# Mutating a minibinder against the methyltransferase RsmD

The target is 16S rRNA (guanine(966)-N(2))-methyltransferase RsmD from Eubacteriales.

Target sequence: MRVITGTARGRKLVTVEGTDVVRPTTDGVKEAIFSAIQFEIEGSTVLDLFAGSGQLGIEALSRGAKEAYFIDSAAVSIKAVRENLKSTGLEANARVVNMPFSAFLKSTRAVFDIAILDPPYNYKIIQKALPHLVEKMSENGVMICEHEKECVLPHDIGRFEIVKVLRHSRTSVTIYRPKQSDEESGKEPEE

Starting minibinder sequence: QLEFLRGLSEREKDDLILAMVQEAFQVRAYLTGKPITDDDDNFTEEDDAAIEFIIRFLEEAFNQ

Folding the sequences together gives this model.
């Protein structure tokens, strides 16, 4: 797998050893994700919550994200992330943390503009993460969930709602953005 | 001596909290022989209490 665009474009990334889940995200799906968030990436704080090899968080950094957090419970994944950050020259803008997602979300003081959730098993992990993740999102943040087509995600979660679903073969990508207020067209007078 | 905690930036405070919580899970994995996992059925009340203790302890120390 390779970085598609940005300062590390064309750099080869190692995969996670011992697992051949090398096809969680095709180049087409990755391009669709980054096209959908292209206006939010520059200067953003990004969360790659189930980092794996780190390919999505690294792509964000290569495209101009200010910083990215790479979270994974598996030591083999963290090793791959660190190796890929070094080989792409992006480690200065990265934070790599080996812990469970729930512990990270309870502990971090960070606020995220973009959060990407691509767990190896979609069963209830995303559903359990979303309620805690919404509390860590910036005012106009975006949450991106890659999951199996059979995985059912809530339309609303806190102040966020599904705005788009991208469907491919056996996977779907669900994009959450903040809900729009009914009062946006009726400006409140200031006295 | 925890005097160095007074001078930490917000980023350094977050780094320290995350480092201590990460280390707690490494020690737990060593003592139990069980790997760190995202399995929500195995995230115990003791895990929650340990994390909350670390956060509360450090937050109080940052403000002294």
């Amino acid at each position: 797998m390779r970085v598609i665009t940005g300062t590390a474009r064309g750099r080869k990334l190692v995969t996670v050893e011992g697992t051949d889940v090398v096809r969680p995200t095709t180049d087409g799906v990755k391009e669709a994700i980054f096209s959908a968030i292209q206006f939010e990436i520059e200067g953003s704080t990004v969360l790659d919550l189930f980092a794996g090899s780190g390919q999505l968080g690294i792509e964000a950094l290569s495209r101009g994200a200010k910083e990215a957090y790479f979270i994974d419970s598996a030591a083999v994944s963290i090793k791959a992330v660190r190796e890929n950050l070094k080989s792409t020259g992006l480690e200065a803008n990265a934070r790599v943390v080996n812990m469970p997602f729930s512990a990270f979300l309870k502990s971090t003081r960070a606020v995220f503009d973009i959060a990407i959730l691509d767990p190896p098993y979609n069963y209830k992990i995303i559903q359990k993460a979303l309620p805690h993740l919404v509390e860590k999102m910036s005012e106009n943040g975006v949450m991106i969930c890659e999951h199996e087509k059979e995985c059912v995600l809530p339309h609303d979660i806190g102040r966020f709602e599904i705005v788009k679903v991208l469907r491919h073969s056996r996977t779907s990508v669900t994009i959450y953005r903040p809900k729009q207020s009914d009062e946006e067209s009726g400006k409140e007078p200031e006295e | 001596q925890l005097e160095f905690l007074r001078g930490l930036s917000e980023r350094e405070k977050d780094d320290l909290i995350l480092a201590m919580v990460q280390e707690a899970f490494q020690v737990r994995a060593y003592l139990t022989g069980k790997p760190i996992t995202d399995d929500d059925d195995n995230f115990t009340e003791e895990d929650d209490a340990a994390i909350e203790f670390i956060i509360r302890f450090l937050e109080e120390a940052f403000n002294q």

All structures and binding outcomes described here are computed predictions, not measurements.

## Variant 1: L18A and I36L

With L18A and I36L, the modelled interaction is weaker than in the starting design, which remains the parent. Leu18, in the binder's helix 2, lies against target Phe104, Ser107 and Thr108, whereas alanine only grazes target Val97 and Met99. In the binder's loop, Leu36 keeps target Ser73 but trades Pro100 for Asn98. Lost nonpolar bulk at position 18 is a plausible cause, though either mutation could contribute.

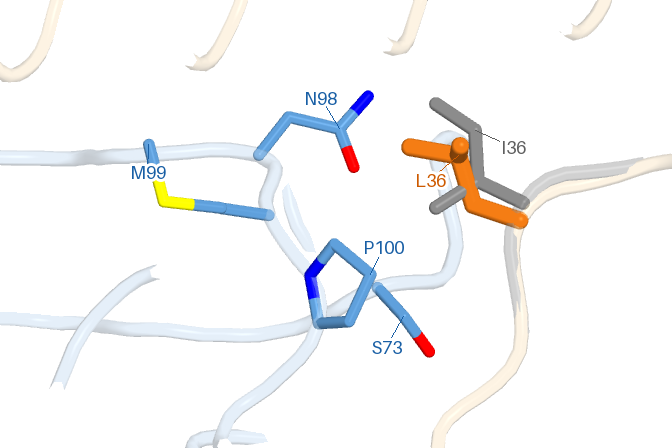
I36L beside target Ser73, Asn98, Met99 and Pro100, with the old side chain gray, the new one orange and target residues blue. The close-ups each come from a single predicted structure, whose polar contacts are dashed; the text follows the consensus of the predictions, so the two can differ.

## Variant 2: I17V, V21R and D40N

Combining I17V, V21R and D40N makes the modelled interaction much weaker. In helix 2, the shorter Val17 loses target Arg109 and hardly reaches Ser107. Binder Arg21 hydrogen-bonds to that serine but gives up valine's contact with target Met99. In the loop, neutral Asn40 loses the salt bridge to target Lys128. The new polar contact apparently cannot make up for these losses.

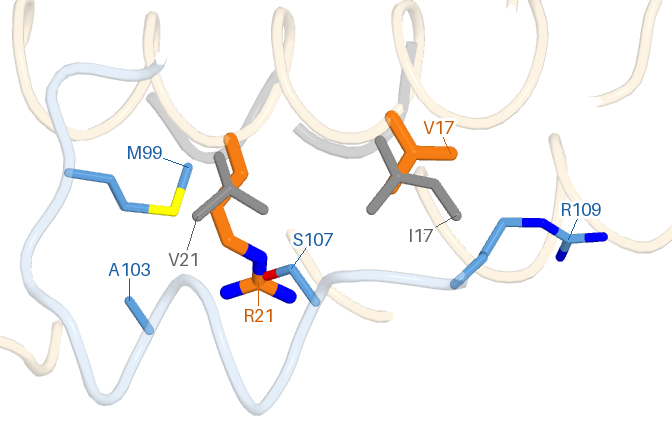
V21R and I17V with target Met99, Ala103, Ser107 and Arg109.

## Variant 3: I51V and E52D

I51V and E52D, both in helix 3, strengthen the modelled interaction. Binder Val51 rests against target Lys106, where isoleucine touched target Ala103. Binder Glu52 had no lasting partner, but the shorter aspartate forms a salt bridge with the same lysine. Lysine offers both a hydrocarbon stem and a charged tip, so either mutation may help. This variant becomes the parent.

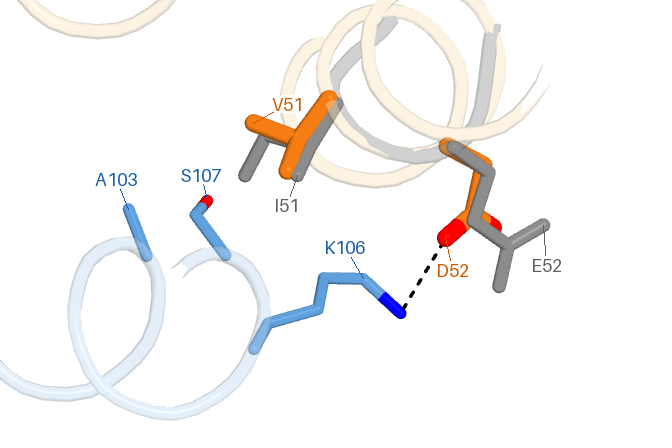
I51V and E52D near target Ala103, Lys106 and Ser107.

## Variant 4: V21H, D38K and V51W

After V21H, D38K and V51W, the modelled interaction is far weaker. The binder cannot be placed reliably, so its new contacts are unknown. In the parent, Val21 and Val51 touch target Met99 and Lys106 respectively, while loop residue Asp38 hydrogen-bonds to target Ser73 and the Phe101 backbone. Larger rings and a reversed charge could disturb these sites, but that is conjecture.

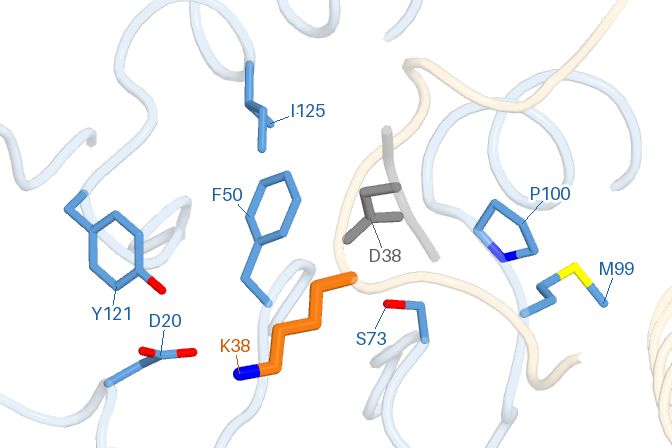
D38K, with the variant laid onto the parent's pose, among target residues including Phe50, Ser73, Pro100 and Ile125.

## Variant 5: V21A, D40A and E59Q

V21A, D40A and E59Q together weaken the modelled interaction. Binder Ala21 still touches target Met99, but Ala40 cannot pair with target Lys128. In helix 3, Gln59 replaces a salt bridge to target Arg109 with hydrogen bonds to that arginine and the Ser107 backbone. Binder Asp14, Ile17 and Leu18 also lose some packing, so the cost may combine reduced charge pairing with a looser helix 2.

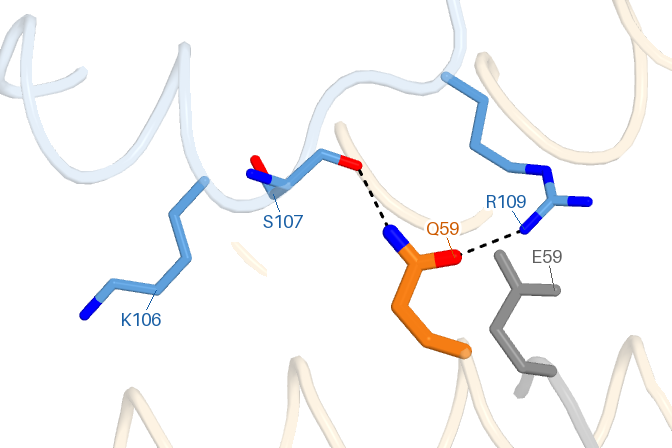
E59Q alongside target Lys106, Ser107 and Arg109.

## Variant 6: V21T and I36R

The pair V21T and I36R leaves the modelled interaction much weaker. Binder Thr21, similar in shape to valine, stays on target Met99. Binder Ile36 had covered target Ser73, Met99 and Pro100, but arginine only brushes the serine and proline. Nearby, binder Asp38 loses its hold on target Phe101. A long, charged side chain probably suits this largely nonpolar patch poorly and unsettles the loop.

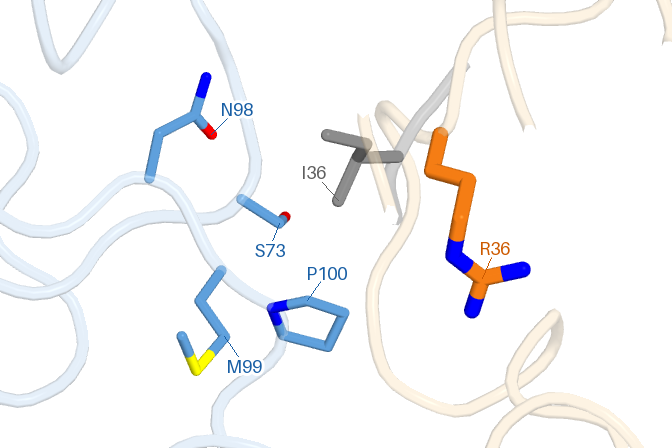
I36R with target Ser73, Asn98, Met99 and Pro100.

## Variant 7: I17T and T37S

With I17T and T37S, the modelled interaction is essentially unchanged, and the parent is kept. Binder Thr17 retains target Ser107 and loses Arg109, which gains a contact from binder Phe62. Loop position 37 only skims target Ser73 and Pro100 with either side chain. Isoleucine's full reach at position 17 therefore seems dispensable here.

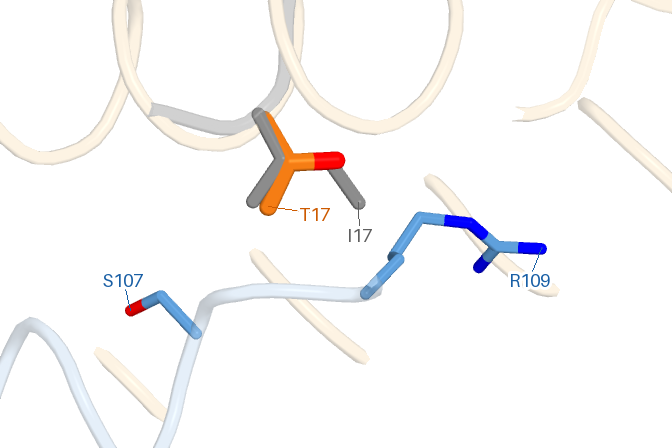
I17T next to target Ser107 and Arg109.

## Variant 8: F25Y, D48E and I55F

Introducing F25Y, D48E and I55F weakens the modelled interaction sharply. Binder Tyr25 sits on target Pro100 and Ala103, as phenylalanine did. The larger changes are in helix 3: Phe55 loses isoleucine's contacts with target Lys106 and Ser107, Glu48 scarcely reaches the lysine, and binder Val51 and Asp52 let go of it too. The ring at position 55 may be too bulky for the helix to sit closely, although its effect is not isolated.

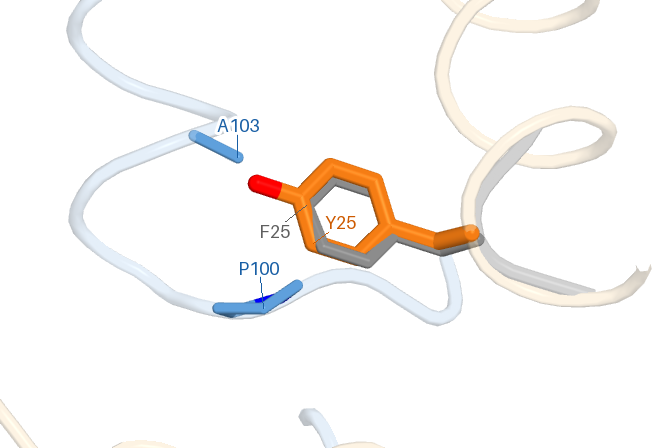
F25Y beside target Pro100 and Ala103.

## Variant 9: D40E, N42S and I55V

D40E, N42S and I55V yield a stronger modelled interaction. Their own contacts do not explain why: binder Glu40 loses the salt bridge to target Lys128, position 42 still has no stable partner, and Val55 keeps target Ser107 but not Lys106.

Elsewhere, binder Phe43 gains packing against target Ser102 and Lys106, and binder Asp48 against that lysine. This suggests that the loop and helix 3 settle into a better fit. All three mutations pass into the new parent.

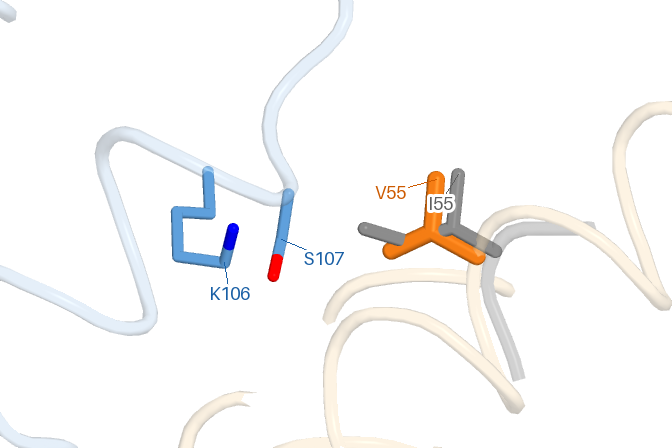
I55V near target Lys106 and Ser107.

## Variant 10: Q1S, T37S and D48E

Q1S, T37S and D48E make no appreciable difference to the modelled interaction and are not carried forward. Binder position 1 makes no sustained target contact, and position 37 remains marginal. Binder Glu48 preserves aspartate's packing and salt bridge with target Lys106. Either acid seems to serve in this parent, hinting that D48E alone does not account for variant 8.

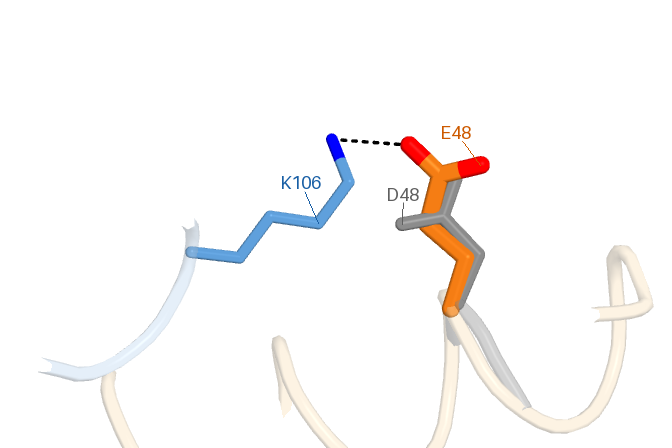
D48E with target Lys106.

## Variant 11: Q22E, T37S and D38N

When Q22E, T37S and D38N are made together, the modelled interaction gets weaker. In helix 2, Glu22 keeps glutamine's hydrogen bond to the target's Asn98 backbone, while binder Ser37 stays peripheral. Binder Asn38 holds target Phe101 but loses the hydrogen bond to Ser73. An amide generally accepts hydrogen bonds less strongly than a carboxylate, which may matter here, though the new charge at position 22 could also contribute.

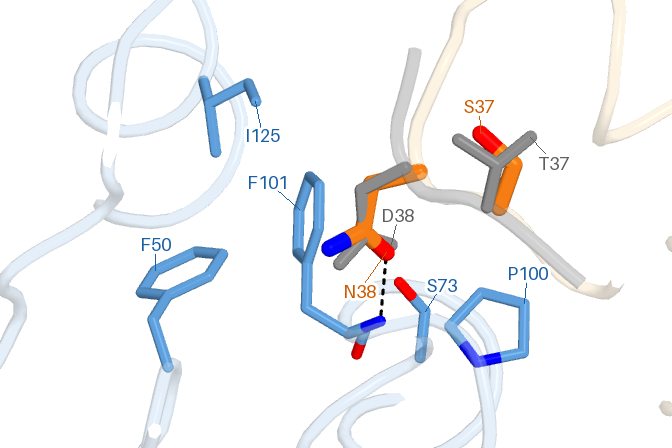
D38N and T37S among target Phe50, Ser73, Pro100, Phe101 and Ile125.

## Variant 12: D14W and D38M

D14W and D38M greatly weaken the modelled interaction. In helix 2, Asp14 hydrogen-bonds to target Tyr69, Thr108 and the Arg109 backbone, whereas tryptophan simply leans on target Arg109 and Ala110. Binder Met38 likewise gives up hydrogen bonds, touching target Phe50, Pro120 and Ile125 instead. Binder Glu10 also loses its salt bridge to target Arg109. Nonpolar contact appears to be a poor substitute for these polar networks.

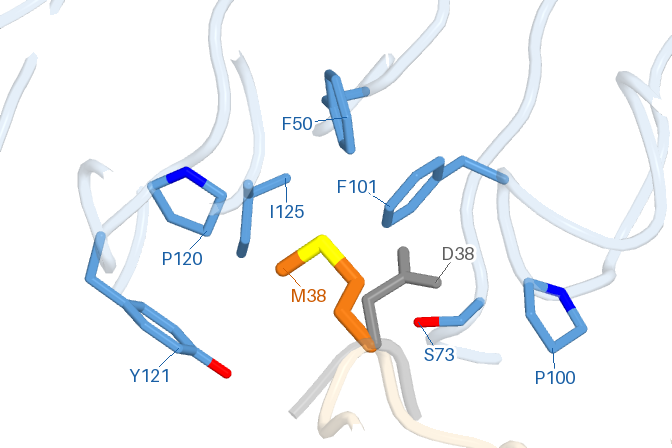
D38M with target residues including Phe50, Ser73, Phe101, Pro120 and Ile125.

## Variant 13: I17N, Q22Y and I36M

The variant carrying I17N, Q22Y and I36M has a weaker modelled interaction than its parent. Binder Asn17 exchanges packing against target Ser107 and Arg109 for a hydrogen bond to the serine's backbone. Binder Tyr22 touches target Asn98 but no longer bonds to its backbone. Binder Met36 keeps target Pro100 and gains Asn98 while leaving Ser73 and Met99. Each mutation sacrifices something, so the cost may be shared.

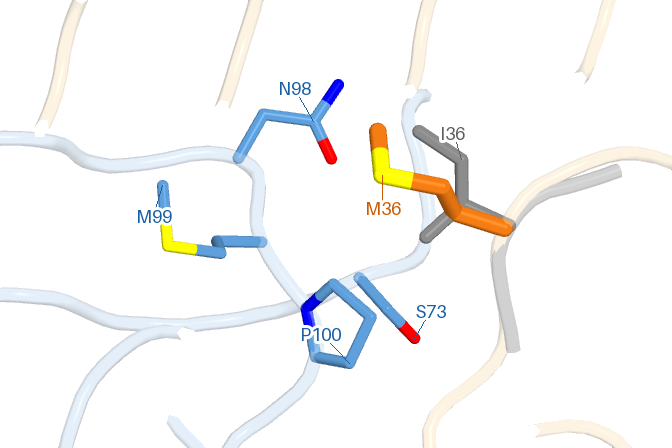
I36M near target Ser73, Asn98, Met99 and Pro100.

## Variant 14: R11L and I17K

With R11L and I17K in helix 2, the modelled interaction weakens. Binder Leu11 keeps contact with target Arg95 and removes a positive charge beside it, which should help in principle. However, binder Lys17, while bonding to the target's Ser107 backbone, brings a new positive charge close to target Arg109. Binder Asp14 also loses its hydrogen bond to target Tyr69. These costs plausibly outweigh any relief at position 11.

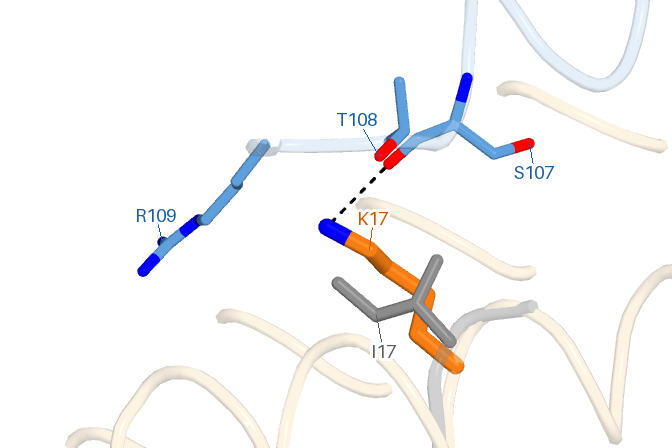
I17K beside target Ser107, Thr108 and Arg109.

## Variant 15: Q22E and D38F

Q22E with D38F produces a far weaker modelled interaction. Binder Glu22 again maintains the contacts with target Asn98. Binder Phe38 lies against target Phe50, Asp72 and Pro120 and has a backbone hydrogen bond to Ser73, but no longer engages target Phe101. Variant 11 shares Q22E and suffers less, suggesting that a large ring fits position 38 worse than a small amide does.

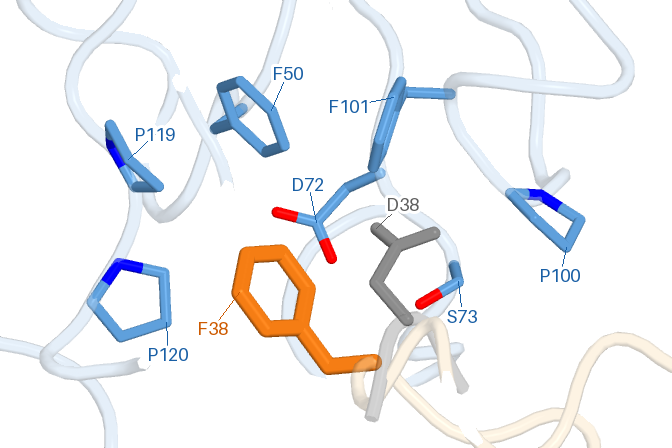
D38F among target residues including Phe50, Asp72, Ser73, Phe101 and Pro120.

## The final design

The best design is variant 9, carrying D40E, N42S, I51V, E52D and I55V. Its modelled interaction is much stronger than the starting design's, and its interface is predicted with confidence.

Final sequence: QLEFLRGLSEREKDDLILAMVQEAFQVRAYLTGKPITDDEDSFTEEDDAAVDFIVRFLEEAFNQ

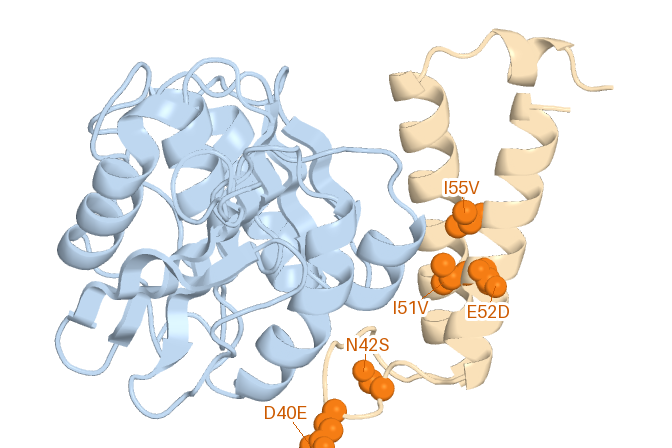
The whole final complex, with the target pale blue, the binder pale orange and side chains that differ from the start as orange spheres.

## What this target wants from a binder

Every variant combines mutations, so preferences at single positions are inferences. The predictions favor aspartate at binder positions 14 and 38. The first hydrogen-bonds to target Tyr69, Thr108 and Arg109, and the second to target Ser73 and Phe101.

Between these anchors, they favor nonpolar side chains over the target surface from Met99 to Thr108, supplied by binder Leu18, Val21, Phe25, Ile36 and Phe43. Binder Gln22 adds a hydrogen bond to the target's Asn98 backbone, and position 17 accepts isoleucine or threonine.

On helix 3, compact valines at 51 and 55 are favored, with either acid at 48 facing target Lys106. Other acids complement the target's arginines: binder Asp15 pairs with Arg95, and binder Glu10 and Glu59 with Arg109. A salt bridge to target Lys128 appears optional.

The predictions argue against bulky hydrophobic residues at binder positions 14 and 38, large rings at 51 and 55, shrinking Leu18, replacing Val21 or Ile36, and adding positive charge near target Arg109.